The target is DNA phosphorothioation-associated protein 4 from Bacteroidota, possibly a single domain of it.

Target sequence: MNGHEWMKFIKERRPEYAINRKPLIERFANKGSSRGDFTQFGPIYQIFMYAFILGFHKGDRIPLPKAANERNEFLEIGKWRPEGLVDYIIMLLLSHGTILHEIGLDFNDMEDMDEEIVKSKFTHLIKVMEEYANAGFGIIQERFELNPYFFNDPFAFILLLKEVGDGKLN

Starting binder: MTIEEALADDDATPGDVAVALMEFLIEAALSGGEVTEEEIDQTKKRSIAKTIQIAAKNFGLSEKAVEFLYEMFDVSANQ

Predicted complex (target, then binder):
Amino acid sequence: MNGHEWMKFIKERRPEYAINRKPLIERFANKGSSRGDFTQFGPIYQIFMYAFILGFHKGDRIPLPKAANERNEFLEIGKWRPEGLVDYIIMLLLSHGTILHEIGLDFNDMEDMDEEIVKSKFTHLIKVMEEYANAGFGIIQERFELNPYFFNDPFAFILLLKEVGDGKLN
Amino acid sequence: MTIEEALADDDATPGDVAVALMEFLIEAALSGGEVTEEEIDQTKKRSIAKTIQIAAKNFGLSEKAVEFLYEMFDVSANQ
Repeated sequence: MNGHEWMKFIKERRPEYAINRKPLIERFANKGSSRGDFTQFGPIYQIFMYAFILGFHKGDRIPLPKAANERNEFLEIGKWRPEGLVDYIIMLLLSHGTILHEIGLDFNDMEDMDEEIVKSKFTHLIKVMEEYANAGFGIIQERFELNPYFFNDPFAFILLLKEVGDGKLN
Repeated sequence: MTIEEALADDDATPGDVAVALMEFLIEAALSGGEVTEEEIDQTKKRSIAKTIQIAAKNFGLSEKAVEFLYEMFDVSANQ
């Protein structure tokens, strides 16, 4: 398979989130006015991508529950928008030497690898993405529990992102 | 650090670029569309190309491996 075909394979994957994150996701996504609160996110994948960047930048991962009935699949990656952000997140994961070592992927050896083995490695990459996002949801949850009024600021999510970058969320 | 500063900084990590890009995208969304889709798309492509170049240097990637990544992400070396 060429590079375009591998990207298509990745984009056909449906990531999961832990069901216990659903109340948080519904509070800050799905552009509803049902609560009267300002929401920063529309579809679930928007808050998922934000949570991923938050967890990735902090360097934290939280495994999802092992039981399938404690996880929810959502929209396949190829339908997320904006597409360039989706692509960047995938490249960000592939730029991480510890992640490449964990999944056993070496781009210098790609043409010599069995395609079913490479598929399993990219599937593992998506699990790593889910774990970073789960850690990011944890960071959002902790801030909401400490001060729910923090998220009334239209710049709350940018401020939180800066705090993680500065190491202030120890 | 702004996204333009991160893209110009030879010492920026992929994580630095990621945070700056996310801040740029959130600010663009809050601006009510003042940033064009073309500007957003071009910024994302530059971020990907830079991150490929960082990875190529850090992992000692062959020319063939780098061309595979450019093909995978539909970007060029001169993005």

All structures and mutation effects described here came from computational prediction, and none was measured.

## Variant 1: F73→E

Binder F73, on helix 4, sat against target M7, D87, I90, M91 and L94. Compared with the starting design, the F73→E variant was predicted to bind worse. The glutamate hydrogen-bonded to the backbone of M91 but lost M7, I90 and L94, and its charge lay close to that of D87. A largely hydrophobic pocket bordered by an acid was probably a poor home for a carboxylate.

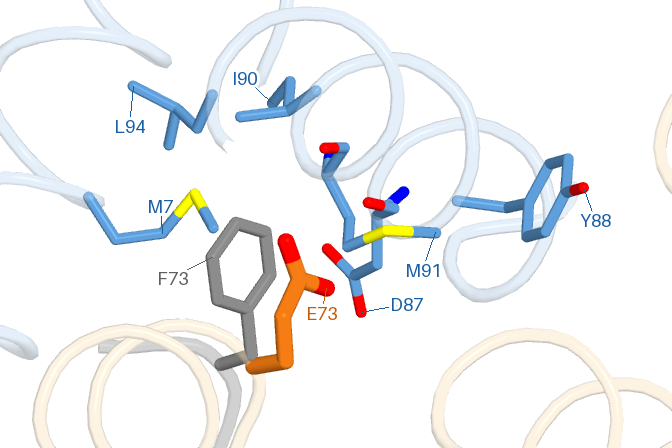
F73→E beside target M7, D87, I90, M91 and L94, with the old side chain gray, the new one orange and target residues blue. Only one of the repeated predictions is pictured each time, with dashes for its possible hydrogen bonds; some don't hold up in repeat predictions, and the text doesn't count them.

## Variant 2: I48→Y

Binder I48, on helix 3, touched target D87, Y88 and M91. Bearing I48→Y, the binder was expected to hold the target less strongly. The tyrosine reached the backbone of target G84 with a hydrogen bond, but binder P14 and V17 lost contact with Y88. The larger ring may have disturbed the way helix 2 settled around that residue.

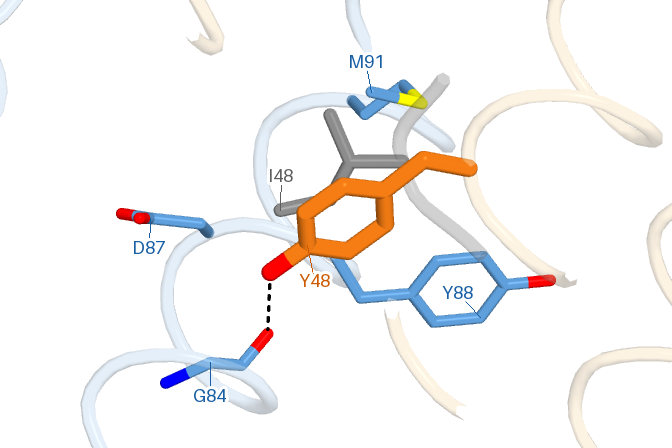
I48→Y with target G84, D87, Y88 and M91.

## Variant 3: V19→T + L69→Q

Binder V19, on helix 2, lay against target H57 and L161, while L69, on helix 4, rested on target F107. Predicted affinity fell sharply following V19→T + L69→Q. The threonine kept both neighbors and hydrogen-bonded to H57, whereas the glutamine left F107 for a hydrogen bond to the backbone of target L94. The new bonds may not have repaid the loss of hydrophobic character, though neither mutation was tested alone.

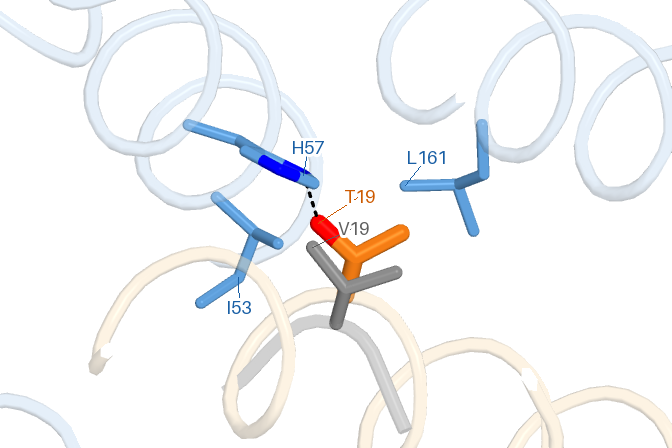
V19→T with target I53, H57 and L161.

## Variant 4: L61→E

Binder L61, in the loop between helices 3 and 4, only grazed target F107 and N108. What L61→E produced in the model was much weaker binding. The glutamate found no stable partner, and nearby binder F59 shifted from target S95 and G97 toward F107. So little direct contact hardly explained the drop, and the leucine may instead have supported the loop's shape.

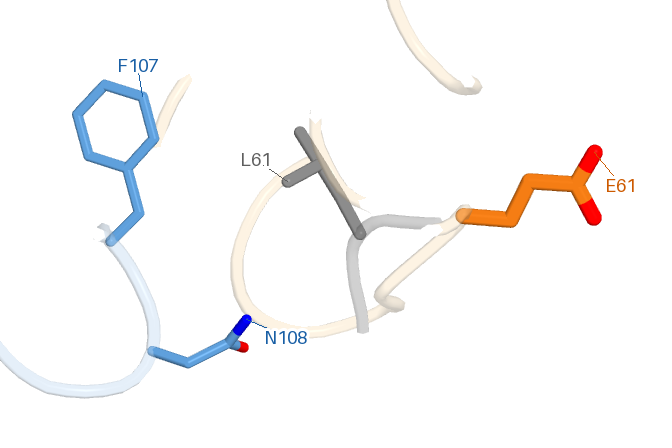
L61→E with target F107 and N108.

## Variant 5: F59→L

Binder F59, at the end of helix 3, lay across target S95, H96, G97 and L100. The predicted effect of F59→L on binding was positive, and this variant became the current lead. The leucine only brushed target L94, S95, G97, L100 and N108, while binder D74 picked up target H4. The contacts gave no clear reason for the gain, although a smaller side chain may have let the binder seat more easily.

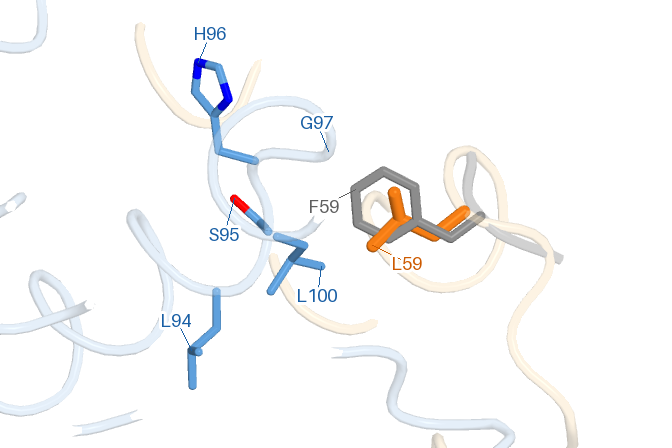
F59→L with target L94, S95, H96, G97 and L100.

## Variant 6: I52→W

Binder I52, on helix 3, touched target M91. Owing to I52→W, the modelled complex weakened greatly. The tryptophan still reached only M91, while binder I48 lost target D87 and binder I26 lost target F38. The indole was probably too bulky for this position and shifted the surrounding helices.

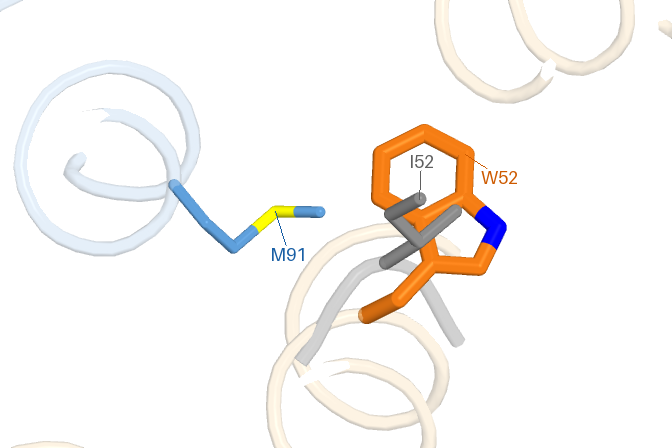
I52→W with target M91.

## Variant 7: E71→L

Binder E71, on helix 4, lay against target N2, G3 and H4, with hydrogen bonds to the latter two. Against the current lead, the predicted binding of E71→L was about equivalent, so it was not kept. The leucine still touched N2 and H4 but made neither hydrogen bond. Those bonds near the target's N-terminus apparently contributed little, or nonpolar contact made up for them.

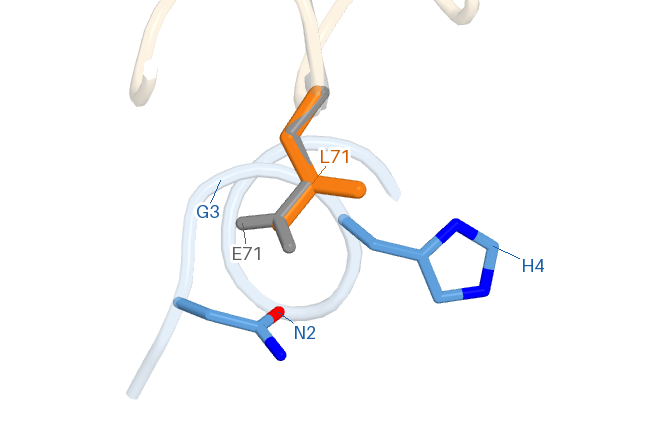
E71→L with target N2, G3 and H4.

## Variant 8: A55→L

Binder A55, on helix 3, faced target S95. With A55→L, the binder was predicted to bind less strongly. The leucine gained no partner beyond S95, and the backbone hydrogen bond from binder G60 to target N108 disappeared. The helix probably approached the target too closely here to fit a larger side chain.

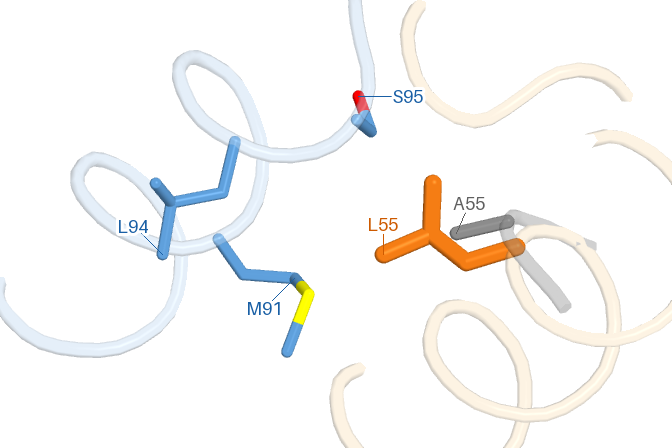
A55→L with target M91, L94 and S95.

## Variant 9: L61→H + E71→Q

Binder L61 lightly touched target F107 and N108, and E71 contacted target N2, G3 and H4. Computed affinity decreased steeply after L61→H + E71→Q. The glutamine preserved the hydrogen bonds to G3 and H4, and the histidine only skimmed target L100, F107 and N108. Since position 71 had tolerated leucine and position 61 had fared badly with glutamate, losing L61 was the likelier cause, although this pair could not establish it.

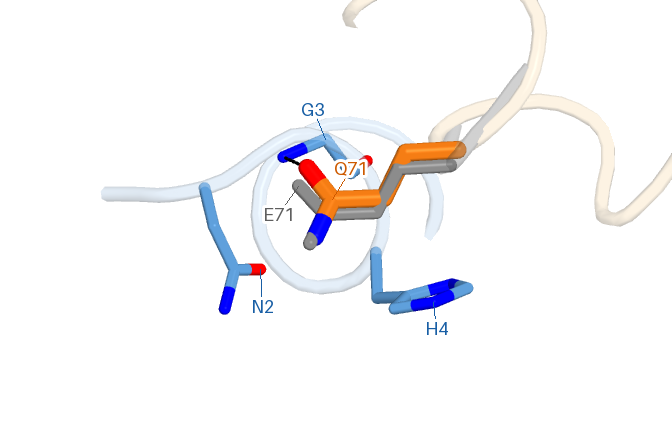
E71→Q with target N2, G3 and H4.

## Variant 10: G15→D

Binder G15, near the start of helix 2, made only glancing contact with target F56, H57 and L92. G15→D gave much tighter predicted binding and was carried forward with F59→L as the current lead. The aspartate lay against H57 and hydrogen-bonded to it, while binder V19 gained contact with target L161 and binder T51 with target Y88. A short acceptor side chain probably suited the histidine, and aspartate also tends to stabilize the first turn of a helix.

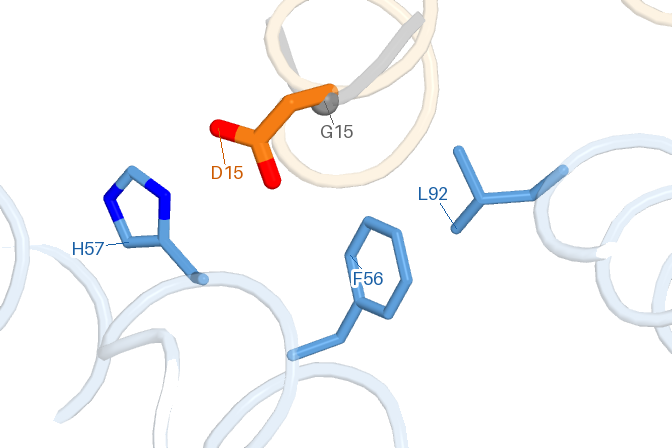
G15→D with target F56, H57 and L92.

## Variant 11: L21→M + A65→T

Binder L21, on helix 2, touched target Y88, and A65, on helix 4, touched target F107. The predicted effect of L21→M + A65→T was negative. The methionine added contact with target L85 as binder L25 lost it, and the threonine added a hydrogen bond to target N108. The contacts did not explain the decline, but a β-branched residue may have fitted poorly at position 65.

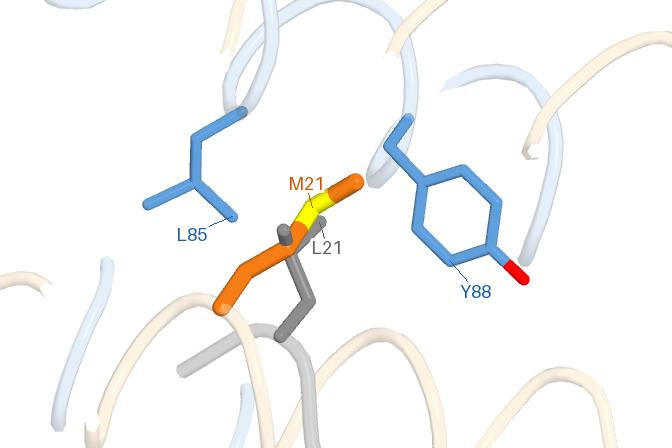
L21→M with target L85 and Y88.

## Variant 12: S47→A

Binder S47, on helix 3, rested against target Y88. With S47→A, the complex was predicted to hold about as well as before, and the current lead stayed. The alanine kept the Y88 contact and no other contact changed, suggesting that the serine hydroxyl was dispensable.

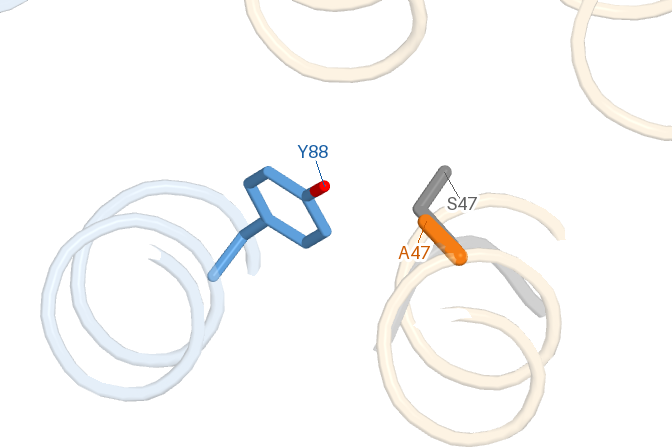
S47→A with target Y88.

## Variant 13: A65→V + F73→Y

Binder A65 touched target F107, and F73 occupied the pocket of target M7, D87, I90, M91 and L94. The A65→V + F73→Y variant was predicted to bind worse than the current lead. The valine reached target N108, while binder S62 lost a hydrogen bond to that residue. The tyrosine, like the earlier glutamate, hydrogen-bonded to the backbone of M91 and lost L94. Crowding at 65, a polar group at 73, or both could have been responsible.

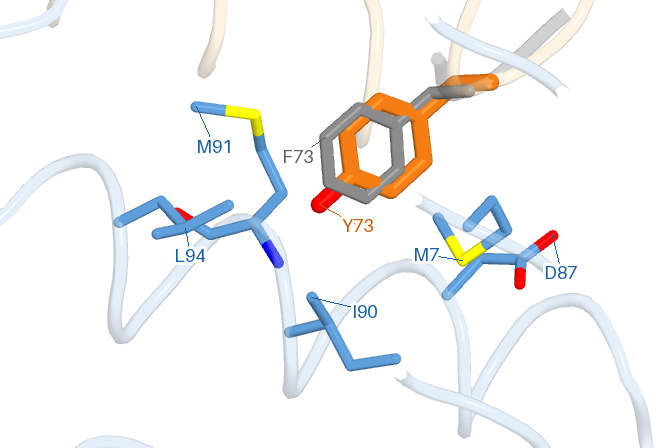
F73→Y with target M7, D87, I90, M91 and L94.

## Variant 14: E23→V + A55→M

Binder E23, on helix 2, formed a salt bridge with target K162, and A55 faced target S95. Carrying E23→V + A55→M, the binder was expected to bind far less strongly. The valine traded the salt bridge for contact with target I158. The methionine stretched to target F107, and binder T51 came away from target Y88. Bulk at 55 had already proved unfavorable alone, and the lost charge pair may have added to the cost.

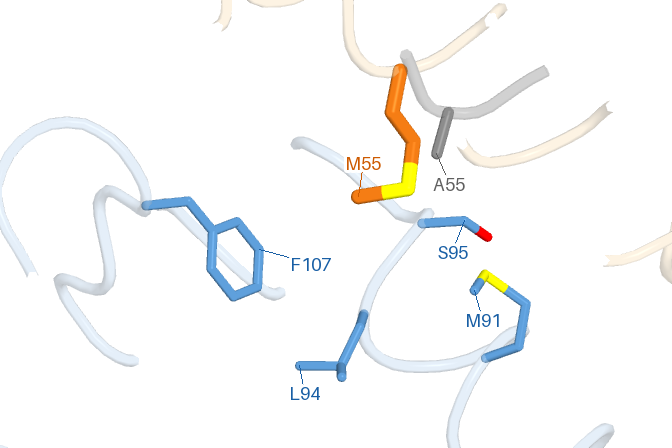
A55→M with target M91, L94, S95 and F107.

## Variant 15: K44→E + I48→T

On helix 3, binder K44 touched target P82 and G84, and I48 touched target D87, Y88 and M91. Predicted affinity increased following K44→E + I48→T, and both mutations joined the current lead. The glutamate added contact with target L85, while the threonine kept only M91. On helix 2, binder D15 formed a salt bridge with target K168, and binder A18 regained a backbone hydrogen bond to Y88. Less bulk at 48 may have let that helix settle, but the two mutations' contributions could not be separated.

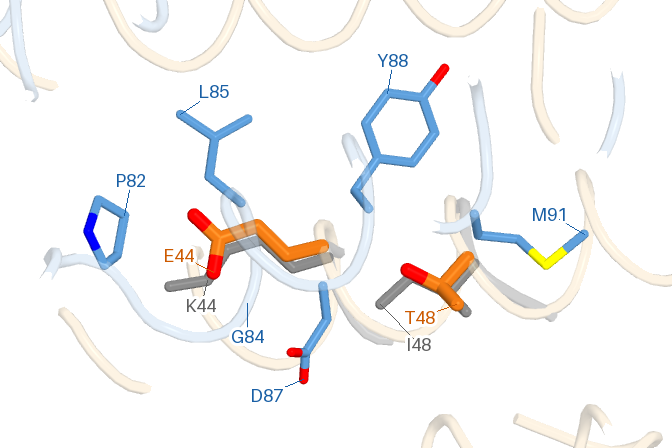
K44→E + I48→T with target P82, G84, L85, D87, Y88 and M91.

## Variant 16: E27→K + G60→A

Binder E27, on helix 2, touched target I158, and loop residue G60 hydrogen-bonded through its backbone to target N108. E27→K + G60→A left predicted binding essentially unaltered and was not adopted. Both contacts survived, probably because neither depended on a particular side chain. The salt bridge from binder D15 to target K168 disappeared without an evident net cost.

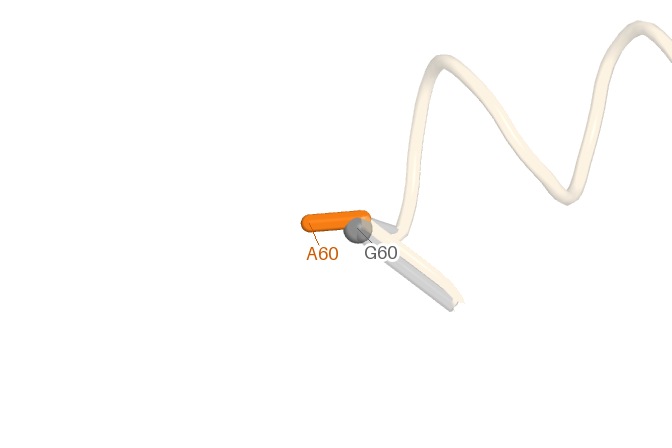
G60→A, with no target residue close enough to be drawn.

## The resulting design

The best design was variant 15, carrying G15→D + K44→E + I48→T + F59→L. It was predicted to bind far better than the starting design, with a confidently modelled interface.

Final binder: MTIEEALADDDATPDDVAVALMEFLIEAALSGGEVTEEEIDQTEKRSTAKTIQIAAKNLGLSEKAVEFLYEMFDVSANQ

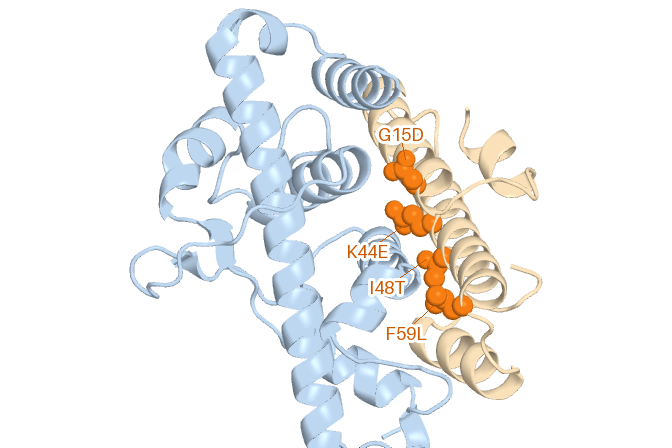
The final complex, with the target pale blue, the binder pale orange and side chains that differ from the start shown as orange spheres.

## What the predictions favored

The modelled interface was largely hydrophobic. Binder V17, A18 and L21 gathered around target Y88, and binder M22, L25, I26 and L30 covered a surface including target F38, Y50, L85, F155 and I158. On helix 4, binder F68, L69, M72 and F73 met target W6, M7, M91, L94 and F107. Most of these binder positions were never varied alone, so their importance was inferred mainly from contacts.

The clearest single gain in predicted binding came from aspartate at binder position 15, facing target H57. The predictions also favored phenylalanine at 73, leucine at 61, leucine over phenylalanine at 59, and glutamate at 44 together with threonine at 48. Results from paired mutations more tentatively supported keeping V19, L21, A65, L69 and the salt bridge from E23 to target K162. Binder positions 47 and 71 tolerated the single changes tried, as did 27 and 60 as a pair.

The predictions argued against larger side chains at binder positions 48, 52 and 55, where helix 3 ran along target Y88, M91 and S95. They also disfavored an acid at 73, beside target D87, and polar replacements for binder L61. Several variants gained a hydrogen bond and still ranked lower, so the model favored adding polar contacts where they cost no hydrophobic packing and caused no crowding.